# Mutating a minibinder against the tail assembly chaperone gp38

The starting design is an 86-residue minibinder that lays its first two helices against the tail assembly chaperone gp38 from Pantoea.

Starting design: QSNKERIEVGLIYIKALKKALEKGDEEDIYHYVTNLRRYLKLVQSPELYKKAYEVLLKYAKEDQKEKYKEAIEFFKEEGEELEKEQ

Target (possibly one domain of the protein): MKANISVPDHRGETAYPISGGAPVKITVLGDNPADTITHSPATAFDKWDGEKWVTDGDAQQQSLLDAAASEKSAGVSEVNGITQAWQTQLLPGIITDADKATLTTWMKYVQAVQAADITNAPAISWPKTPE

A model of the two together, with the target as the first chain:
């Protein structure tokens, strides 16, 4: 039996919640779920404005800043791991002069990483990693 | 931040690199190549590595390809290694 021609048939299509939730694949006849649209957002940062998907520039920039902050934090954590033994050797005075110089180089690098200006992400000038 | 958002940020970095290559803006090219090397290690997406590699191959001039050949090889090899794991 053929489907009733007056009943919408969206089967095989994908419906996108206007709230930004997970897309829904349509497998049944009839109207699509409420508050969904079958036109996909172009980016992860698109918001529904009542008529169309519009890229939320503020959300996009915030995600770029969040990514840059994560890069900065990862860089600092990496240096802390590399230098931990040298830092603990300072207080008892058992660090060698060569290792102290190396530690100083890494600490200057960390200062530069922390000071890096991320406000213009993605255009960030990271300091050169010591060898 | 969701994995989808992380991938979209990576695509923004790659698009910025493409624009810098088209302009021949050496300062921006250096910044975006450097940023992508850091960022793609965090995201671990074979798709992003492949796109970064392809953009450099397609849009960089020959002297730029030589200047950035280590980065180009890095993007290619990391992307291929991740595909084998997935």
């Amino acid at each position: 039996m053929k489907a009733n021609i007056s009943v919408p048939d969206h089967r095989g299509e994908t419906a996108y919640p206007i709230s930004g939730g997970a897309p829904v694949k349509i497998t049944v006849l009839g109207d699509n779920p409420a508050d969904t649209i079958t036109h996909s957002p172009a980016t992860a940062f698109d918001k529904w404005d009542g008529e169309k998907w519009v890229t939320d520039g503020d959300a996009q920039q915030q995600s770029l800043l969040d990514a840059a902050a994560s890069e900065k934090s990862a860089g600092v954590s990496e240096v802390n791991g590399i230098t931990q033994a040298w830092q603990t050797q300072l207080l008892p005075g058992i660090i060698t002069d060569a290792d102290k110089a190396t530690l100083t180089t890494w600490m200057k690098y960390v200062q530069a990483v922390q000071a890096a200006d991320i406000t213009n992400a993605p255009a960030i000038s990271w300091p050169k990693t010591p060898e | 931040q969701s994995n989808k958002e992380r991938i979209e940020v990576g695509l923004i970095y790659i698009k910025a690199l493409k624009k810098a290559l088209e302009k021949g803006d050496e300062e921006d090219i250096y910044h975006y190549v450097t940023n992508l090397r850091r960022y793609l290690k965090l995201v671990q997406s074979p798709e992003l590595y492949k796109k970064a590699y392809e953009v450099l191959l397609k849009y960089a001039k020959e002297d730029q390809k030589e200047k950035y050949k280590e980065a180009i090889e890095f993007f290619k090899e990391e992307g291929e290694e991740l595909e084998k794991e997935q």

Binder helix 1 lies along the target's Thr43–Phe45 loop and the helix bearing Gln60, Ser63 and Leu64. Binder helix 2 meets the target's Glu71, Tyr109 and Pro122–Trp126 loop.

All structures and outcomes here come from computer prediction, not from an assay. Each mutant is built on and compared with the incumbent, the best design so far.

## E8L + Y39F

Binder Glu8 rests on the target's Thr43, Ala44 and Phe45, and binder Tyr39 on its Ala67 and Glu71. What happens when both lose their polar groups?

Prediction: Binding is weaker, and the mutant has no reliable placement. Either polar group might matter, since the mutations come together.

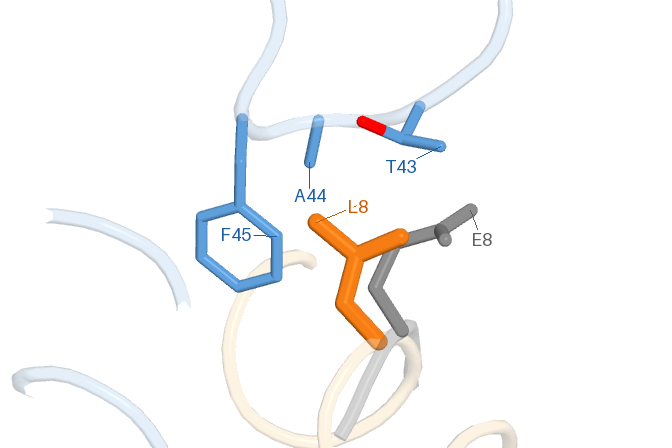
E8L overlaid on the incumbent's pose by target Thr43, Ala44 and Phe45, with the old side chain gray, the new one orange and the target blue. Only one of the repeated predictions is pictured each time, with dashes for its possible hydrogen bonds; the text goes by what most predictions agree on, which may be fewer bonds.

## E8L + H31Q

Binder His31 touches target Ser125. How does glutamine fare there, with leucine again replacing Glu8?

Prediction: The pair is damaging and leaves the binding mode uncertain. Suspicion falls on the shared E8L, though H31Q may contribute.

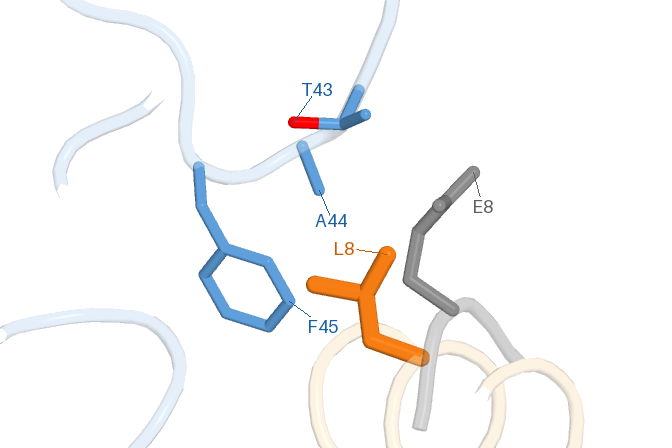
E8L overlaid on the incumbent's pose beside target Thr43, Ala44 and Phe45.

## Y13M

Binder Tyr13 sits against target Pro122. Can flexible methionine take its place?

Prediction: The mutant comes out behind, with no dependable pose. Aromatic rings stack well on proline, so losing the ring is a plausible cause, as is losing the hydroxyl.

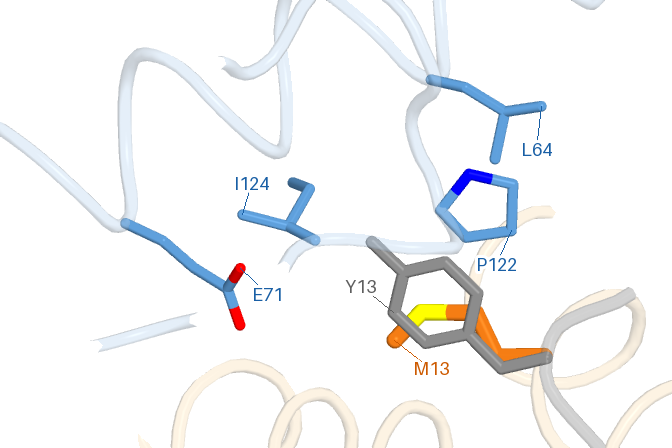
Y13M among target Leu64, Glu71, Pro122 and Ile124.

## E8I

What does isoleucine alone do in place of binder Glu8, against the target's Thr43–Phe45 loop?

Prediction: It impairs binding, and no clear pose emerges. Despite Phe45, this loop may favor a partner with a polar group.

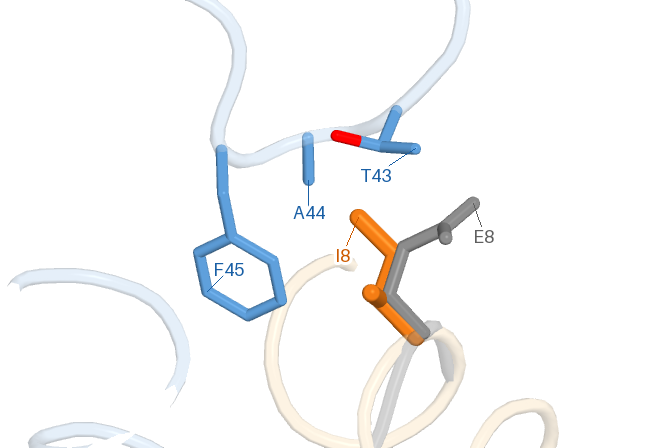
E8I overlaid on the incumbent's pose near target Thr43, Ala44 and Phe45.

## K4I + E8I

Binder Lys4 only grazes target Ala44, one turn from Glu8 and its contacts with the same loop. What if both become isoleucine?

Prediction: The effect is negative, and the placement is uncertain. E8I suffices for a loss, so the role of K4I stays unknown.

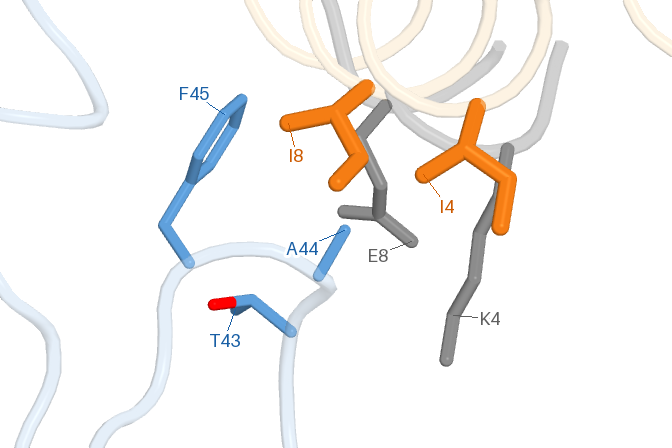
K4I + E8I overlaid on the incumbent's pose, with target Thr43, Ala44 and Phe45.

## R38K + L42F

Binder Arg38 lies against target Glu71 and Trp126 and hydrogen-bonds to Tyr109, while binder Leu42 touches target Glu71 and Ala74. How do lysine and phenylalanine compare?

Prediction: Binding weakens, without a trustworthy pose. Lysine keeps the charge but lacks arginine's reach and flat guanidinium group, and phenylalanine may crowd the target helix. Either could be responsible.

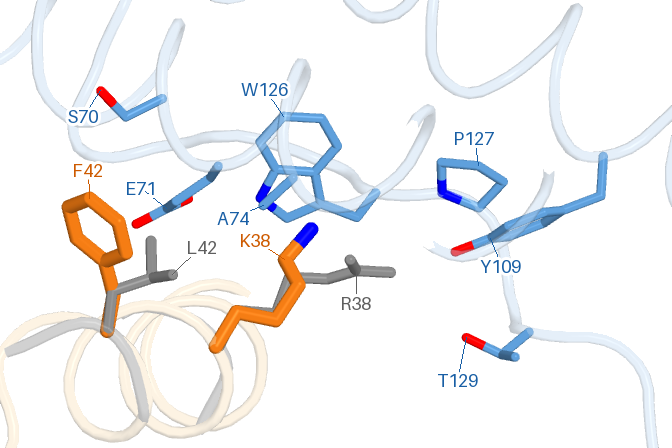
R38K + L42F overlaid on the incumbent's pose near target Glu71, Ala74, Tyr109 and Trp126.

## I12H + Y13W

Binder Ile12 contacts target Gln60 and Leu64, next to Tyr13 on target Pro122. What do histidine and tryptophan bring?

Prediction: The mutant falls behind and is not placed with confidence. Histidine may be too polar for Leu64, or tryptophan too bulky beside Pro122.

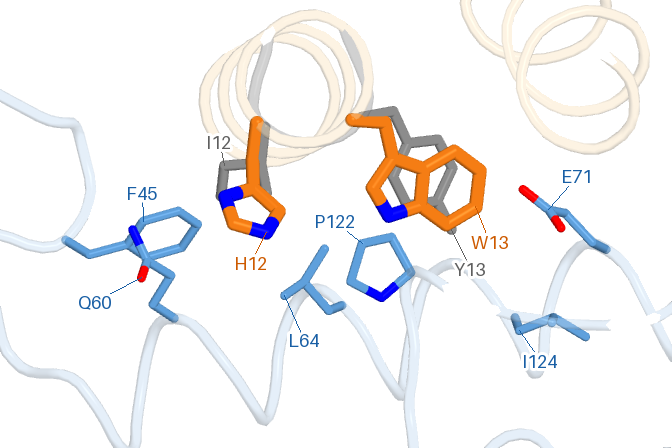
I12H + Y13W overlaid on the incumbent's pose near target Gln60, Leu64 and Pro122.

## V9Q

Binder Val9 nestles against target Ser63 and Leu64. How does glutamine fit?

Prediction: The mutation is damaging, and the pose is unresolved. A longer, polar side chain probably suits this close hydrophobic contact poorly.

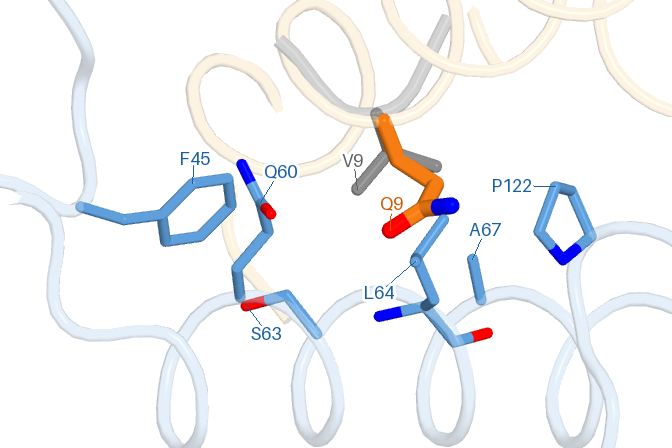
V9Q overlaid on the incumbent's pose near target Phe45, Ser63, Leu64 and Ala67.

## I12L

What follows from swapping binder Ile12, on target Gln60 and Leu64, for its isomer leucine?

Prediction: It is tolerated, ranking about level, and the incumbent stays. Leucine keeps the same partners, and binder Val9 now reaches target Ala67. Size and hydrophobicity seem to matter more here than branching.

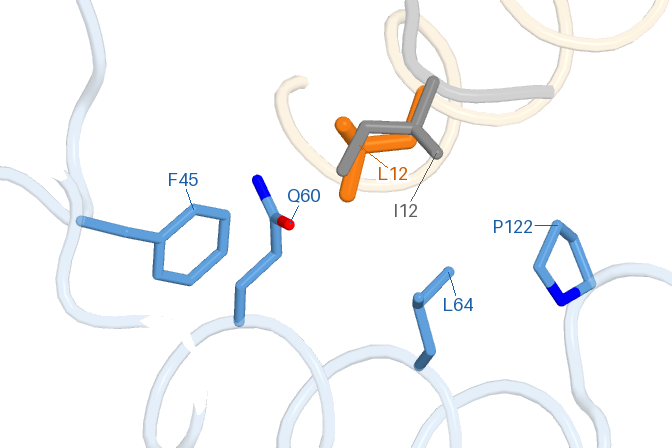
I12L with target Phe45, Gln60, Leu64 and Pro122.

## L11K + Y13L

Binder Leu11 has no lasting target contact, whereas Tyr13 leans on target Pro122. What if they become lysine and leucine, respectively?

Prediction: The effect is negative, with no reliable pose. This echoes the loss of the ring in Y13M, though L11K could also disturb the binder's own packing.

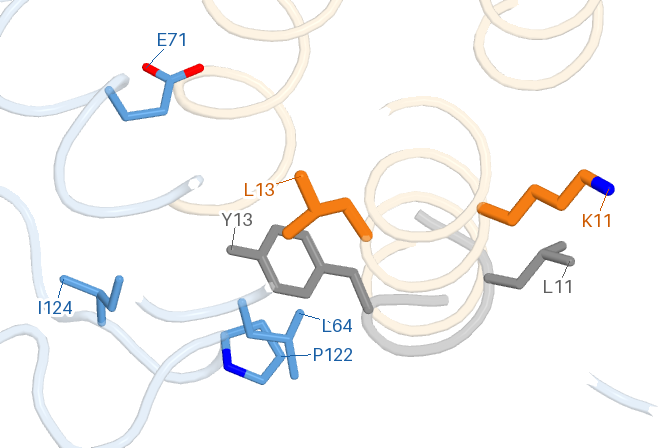
L11K + Y13L, with target Leu64, Glu71, Pro122 and Ile124 drawn.

## E8R + Y13L

What if binder Glu8 reverses its charge beside the target's Thr43–Phe45 loop, while leucine replaces Tyr13 on target Pro122?

Prediction: Binding is weaker and the arrangement uncertain. Losing the tyrosine could account for this, so little can be concluded about arginine.

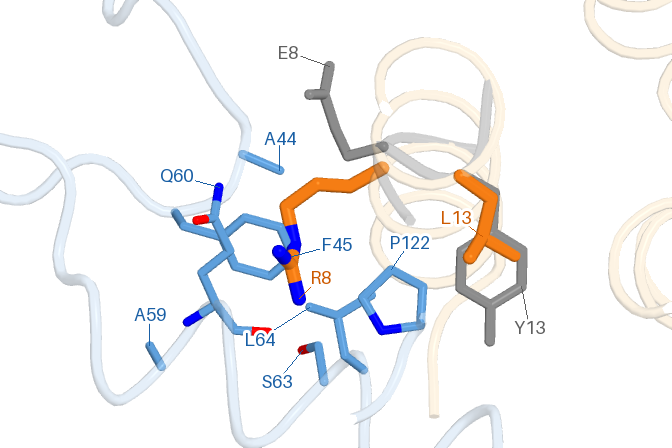
E8R + Y13L overlaid on the incumbent's pose near target Ala44, Phe45, Leu64 and Pro122.

## E8T

Can small, hydroxyl-bearing threonine replace binder Glu8 against target Thr43, Ala44 and Phe45?

Prediction: The swap is tolerated, with no clear gain, and is not carried forward. Thr8 touches Thr43 and Phe45 and hydrogen-bonds to the backbone of Ala44. Since similarly branched isoleucine does worse, polarity appears useful here and negative charge dispensable.

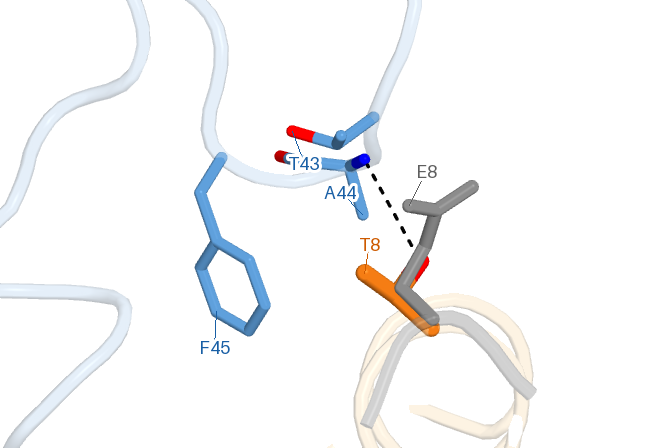
E8T beside target Thr43, Ala44 and Phe45.

## I12R

How does arginine fare in place of binder Ile12, against target Gln60 and Leu64?

Prediction: It comes out behind, lacking a settled pose. A long, charged side chain probably covers Leu64 less well than isoleucine or leucine does.

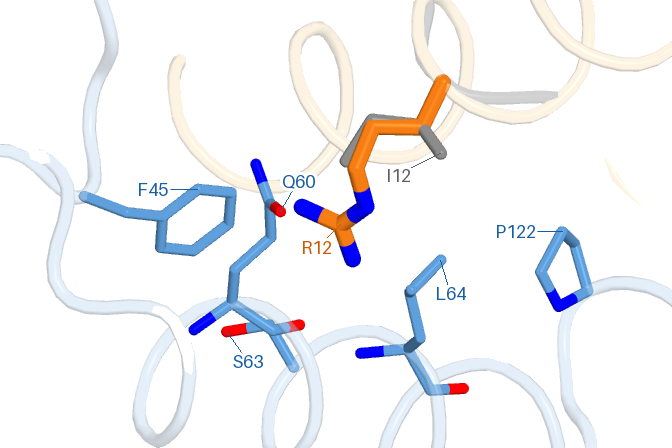
I12R overlaid on the incumbent's pose near target Gln60, Ser63 and Leu64.

## E8L

What does leucine do by itself in place of binder Glu8, on the target's Thr43–Phe45 loop?

Prediction: It impairs binding, again without a credible pose. E8L could therefore explain both earlier losses that include it, leaving Y39F and H31Q unjudged. Like isoleucine, leucine offers the loop no polar group.

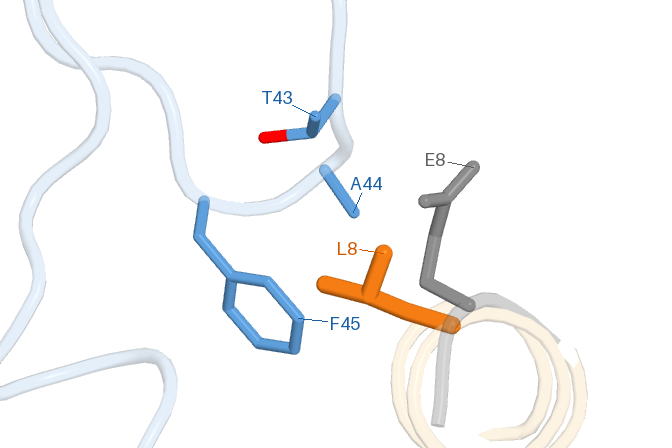
E8L alone, overlaid on the incumbent's pose by target Thr43, Ala44 and Phe45.

## E5Q

Binder Glu5 rests on target Phe45. What happens when its carboxylate becomes an amide?

Prediction: Binding is much stronger, and this mutant becomes the incumbent. Gln5 lies against target Ala44 and Phe45 and hydrogen-bonds to the Ala44 backbone. An amide can donate to a backbone carbonyl, which a carboxylate cannot, and is easier to bury; both may help.

Elsewhere, binder Val9 gains target Phe45, binder Tyr13 reaches target Glu71, and binder Tyr30 hydrogen-bonds to the backbone of target Thr129. Binder Leu42 loses its contact with Glu71.

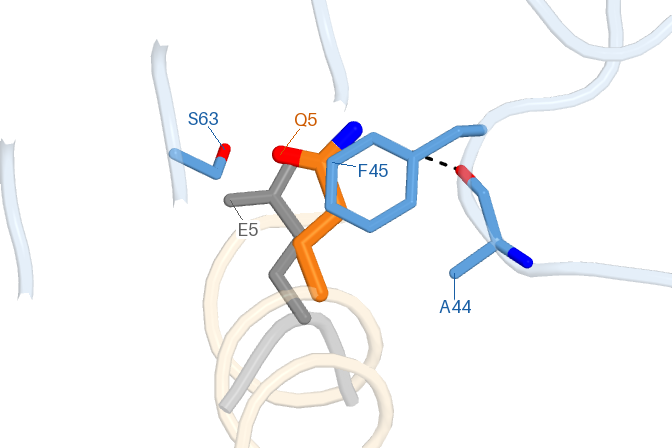
E5Q with target Ala44, Phe45 and Ser63.

## H31N + E70K

In the new incumbent, binder His31 touches target Ser125 and hydrogen-bonds to the Trp126 backbone. Binder Glu70, in helix 4, makes no persistent target contact. What do asparagine and lysine change?

Prediction: The pair is highly advantageous and becomes the incumbent. Asn31 hydrogen-bonds to the backbones of target Ile124 and Trp126 and packs against Ile124 and Ser125. Binder Glu27 gains a salt bridge to target Lys128, binder Tyr30 settles on Trp126, and binder Gln1 hydrogen-bonds to target Ser63.

A short amide that both donates and accepts plausibly suits this loop's backbone. Lys70 has no lasting target contact, but neither mutation is tested alone, so the credit cannot be divided.

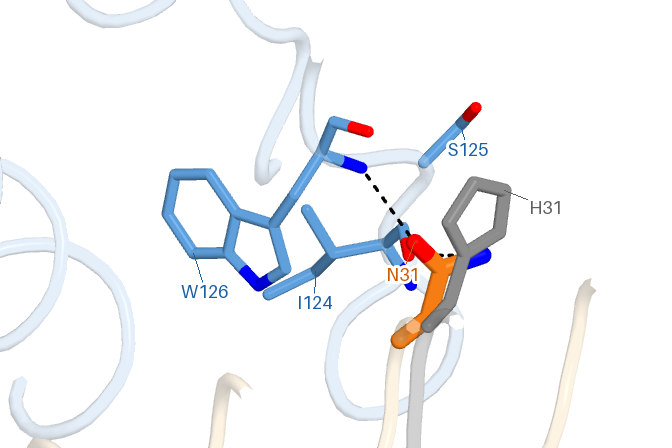
H31N beside target Ile124, Ser125 and Trp126.

## A16E + N35S

Binder Ala16 makes no regular target contact. Binder Asn35 touches target Glu71 and hydrogen-bonds to Trp126 and the Pro122 backbone. How do glutamate and serine, respectively, compare?

Prediction: The pair is tolerated, ranking about level, and the incumbent stays. Ser35 keeps a hydrogen bond to Trp126 and trades the one to Pro122 for one to Glu71. Glu16 just brushes Pro122, and binder Tyr32 gains target Ala123. The gains and losses may cancel.

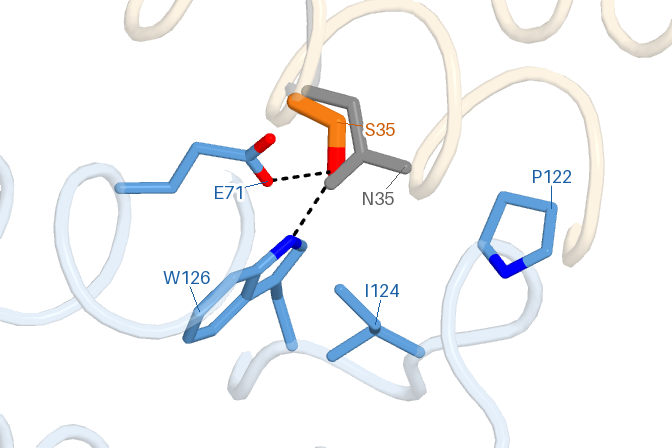
N35S among target Glu71, Pro122, Ile124 and Trp126.

## The final design

The best design carries E5Q + H31N + E70K. Its predicted binding is far stronger than that of the starting design, and its interface is modelled with confidence.

Final design: QSNKQRIEVGLIYIKALKKALEKGDEEDIYNYVTNLRRYLKLVQSPELYKKAYEVLLKYAKEDQKEKYKKAIEFFKEEGEELEKEQ

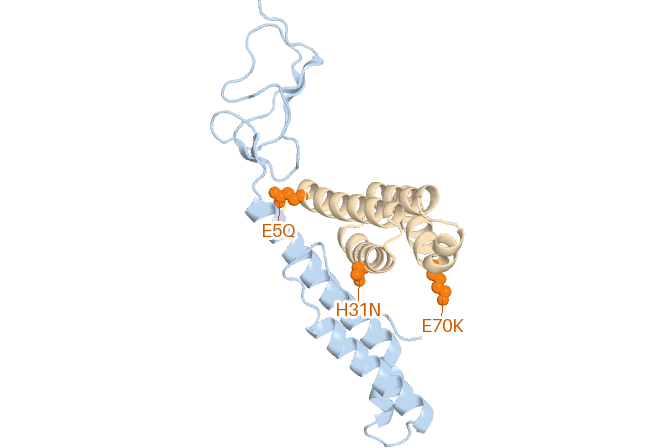
The final complex, with the target pale blue, the binder pale orange and the mutated side chains as orange spheres.

## What the target wants

The predictions favor neutral amides facing the backbone of the target's loops. Binder Gln5 against Ala44 is the clearest case; Asn31 against Ile124 and Trp126 agrees, though it arrives with E70K. Binder position 8 accepts glutamate or threonine, and position 35 asparagine or, alongside A16E, serine.

Around target Leu64, they favor compact hydrophobic side chains: valine at binder position 9, and isoleucine or leucine at 12. Binder Tyr13 is worth keeping, as it packs on target Pro122 and hydrogen-bonds to Glu71 in the final model.

In that model, binder Tyr30 covers target Trp126 to Lys128, and binder Glu27 pairs with Lys128. Binder Arg37 and Arg38 form salt bridges with target Glu78, and Arg38 also bonds to Tyr109. None of these binder positions is tested alone.

The predictions argue against leucine or isoleucine at binder position 8, glutamine at 9, arginine at 12 and methionine at 13. They also disfavor every pair that replaces Tyr13, and R38K + L42F.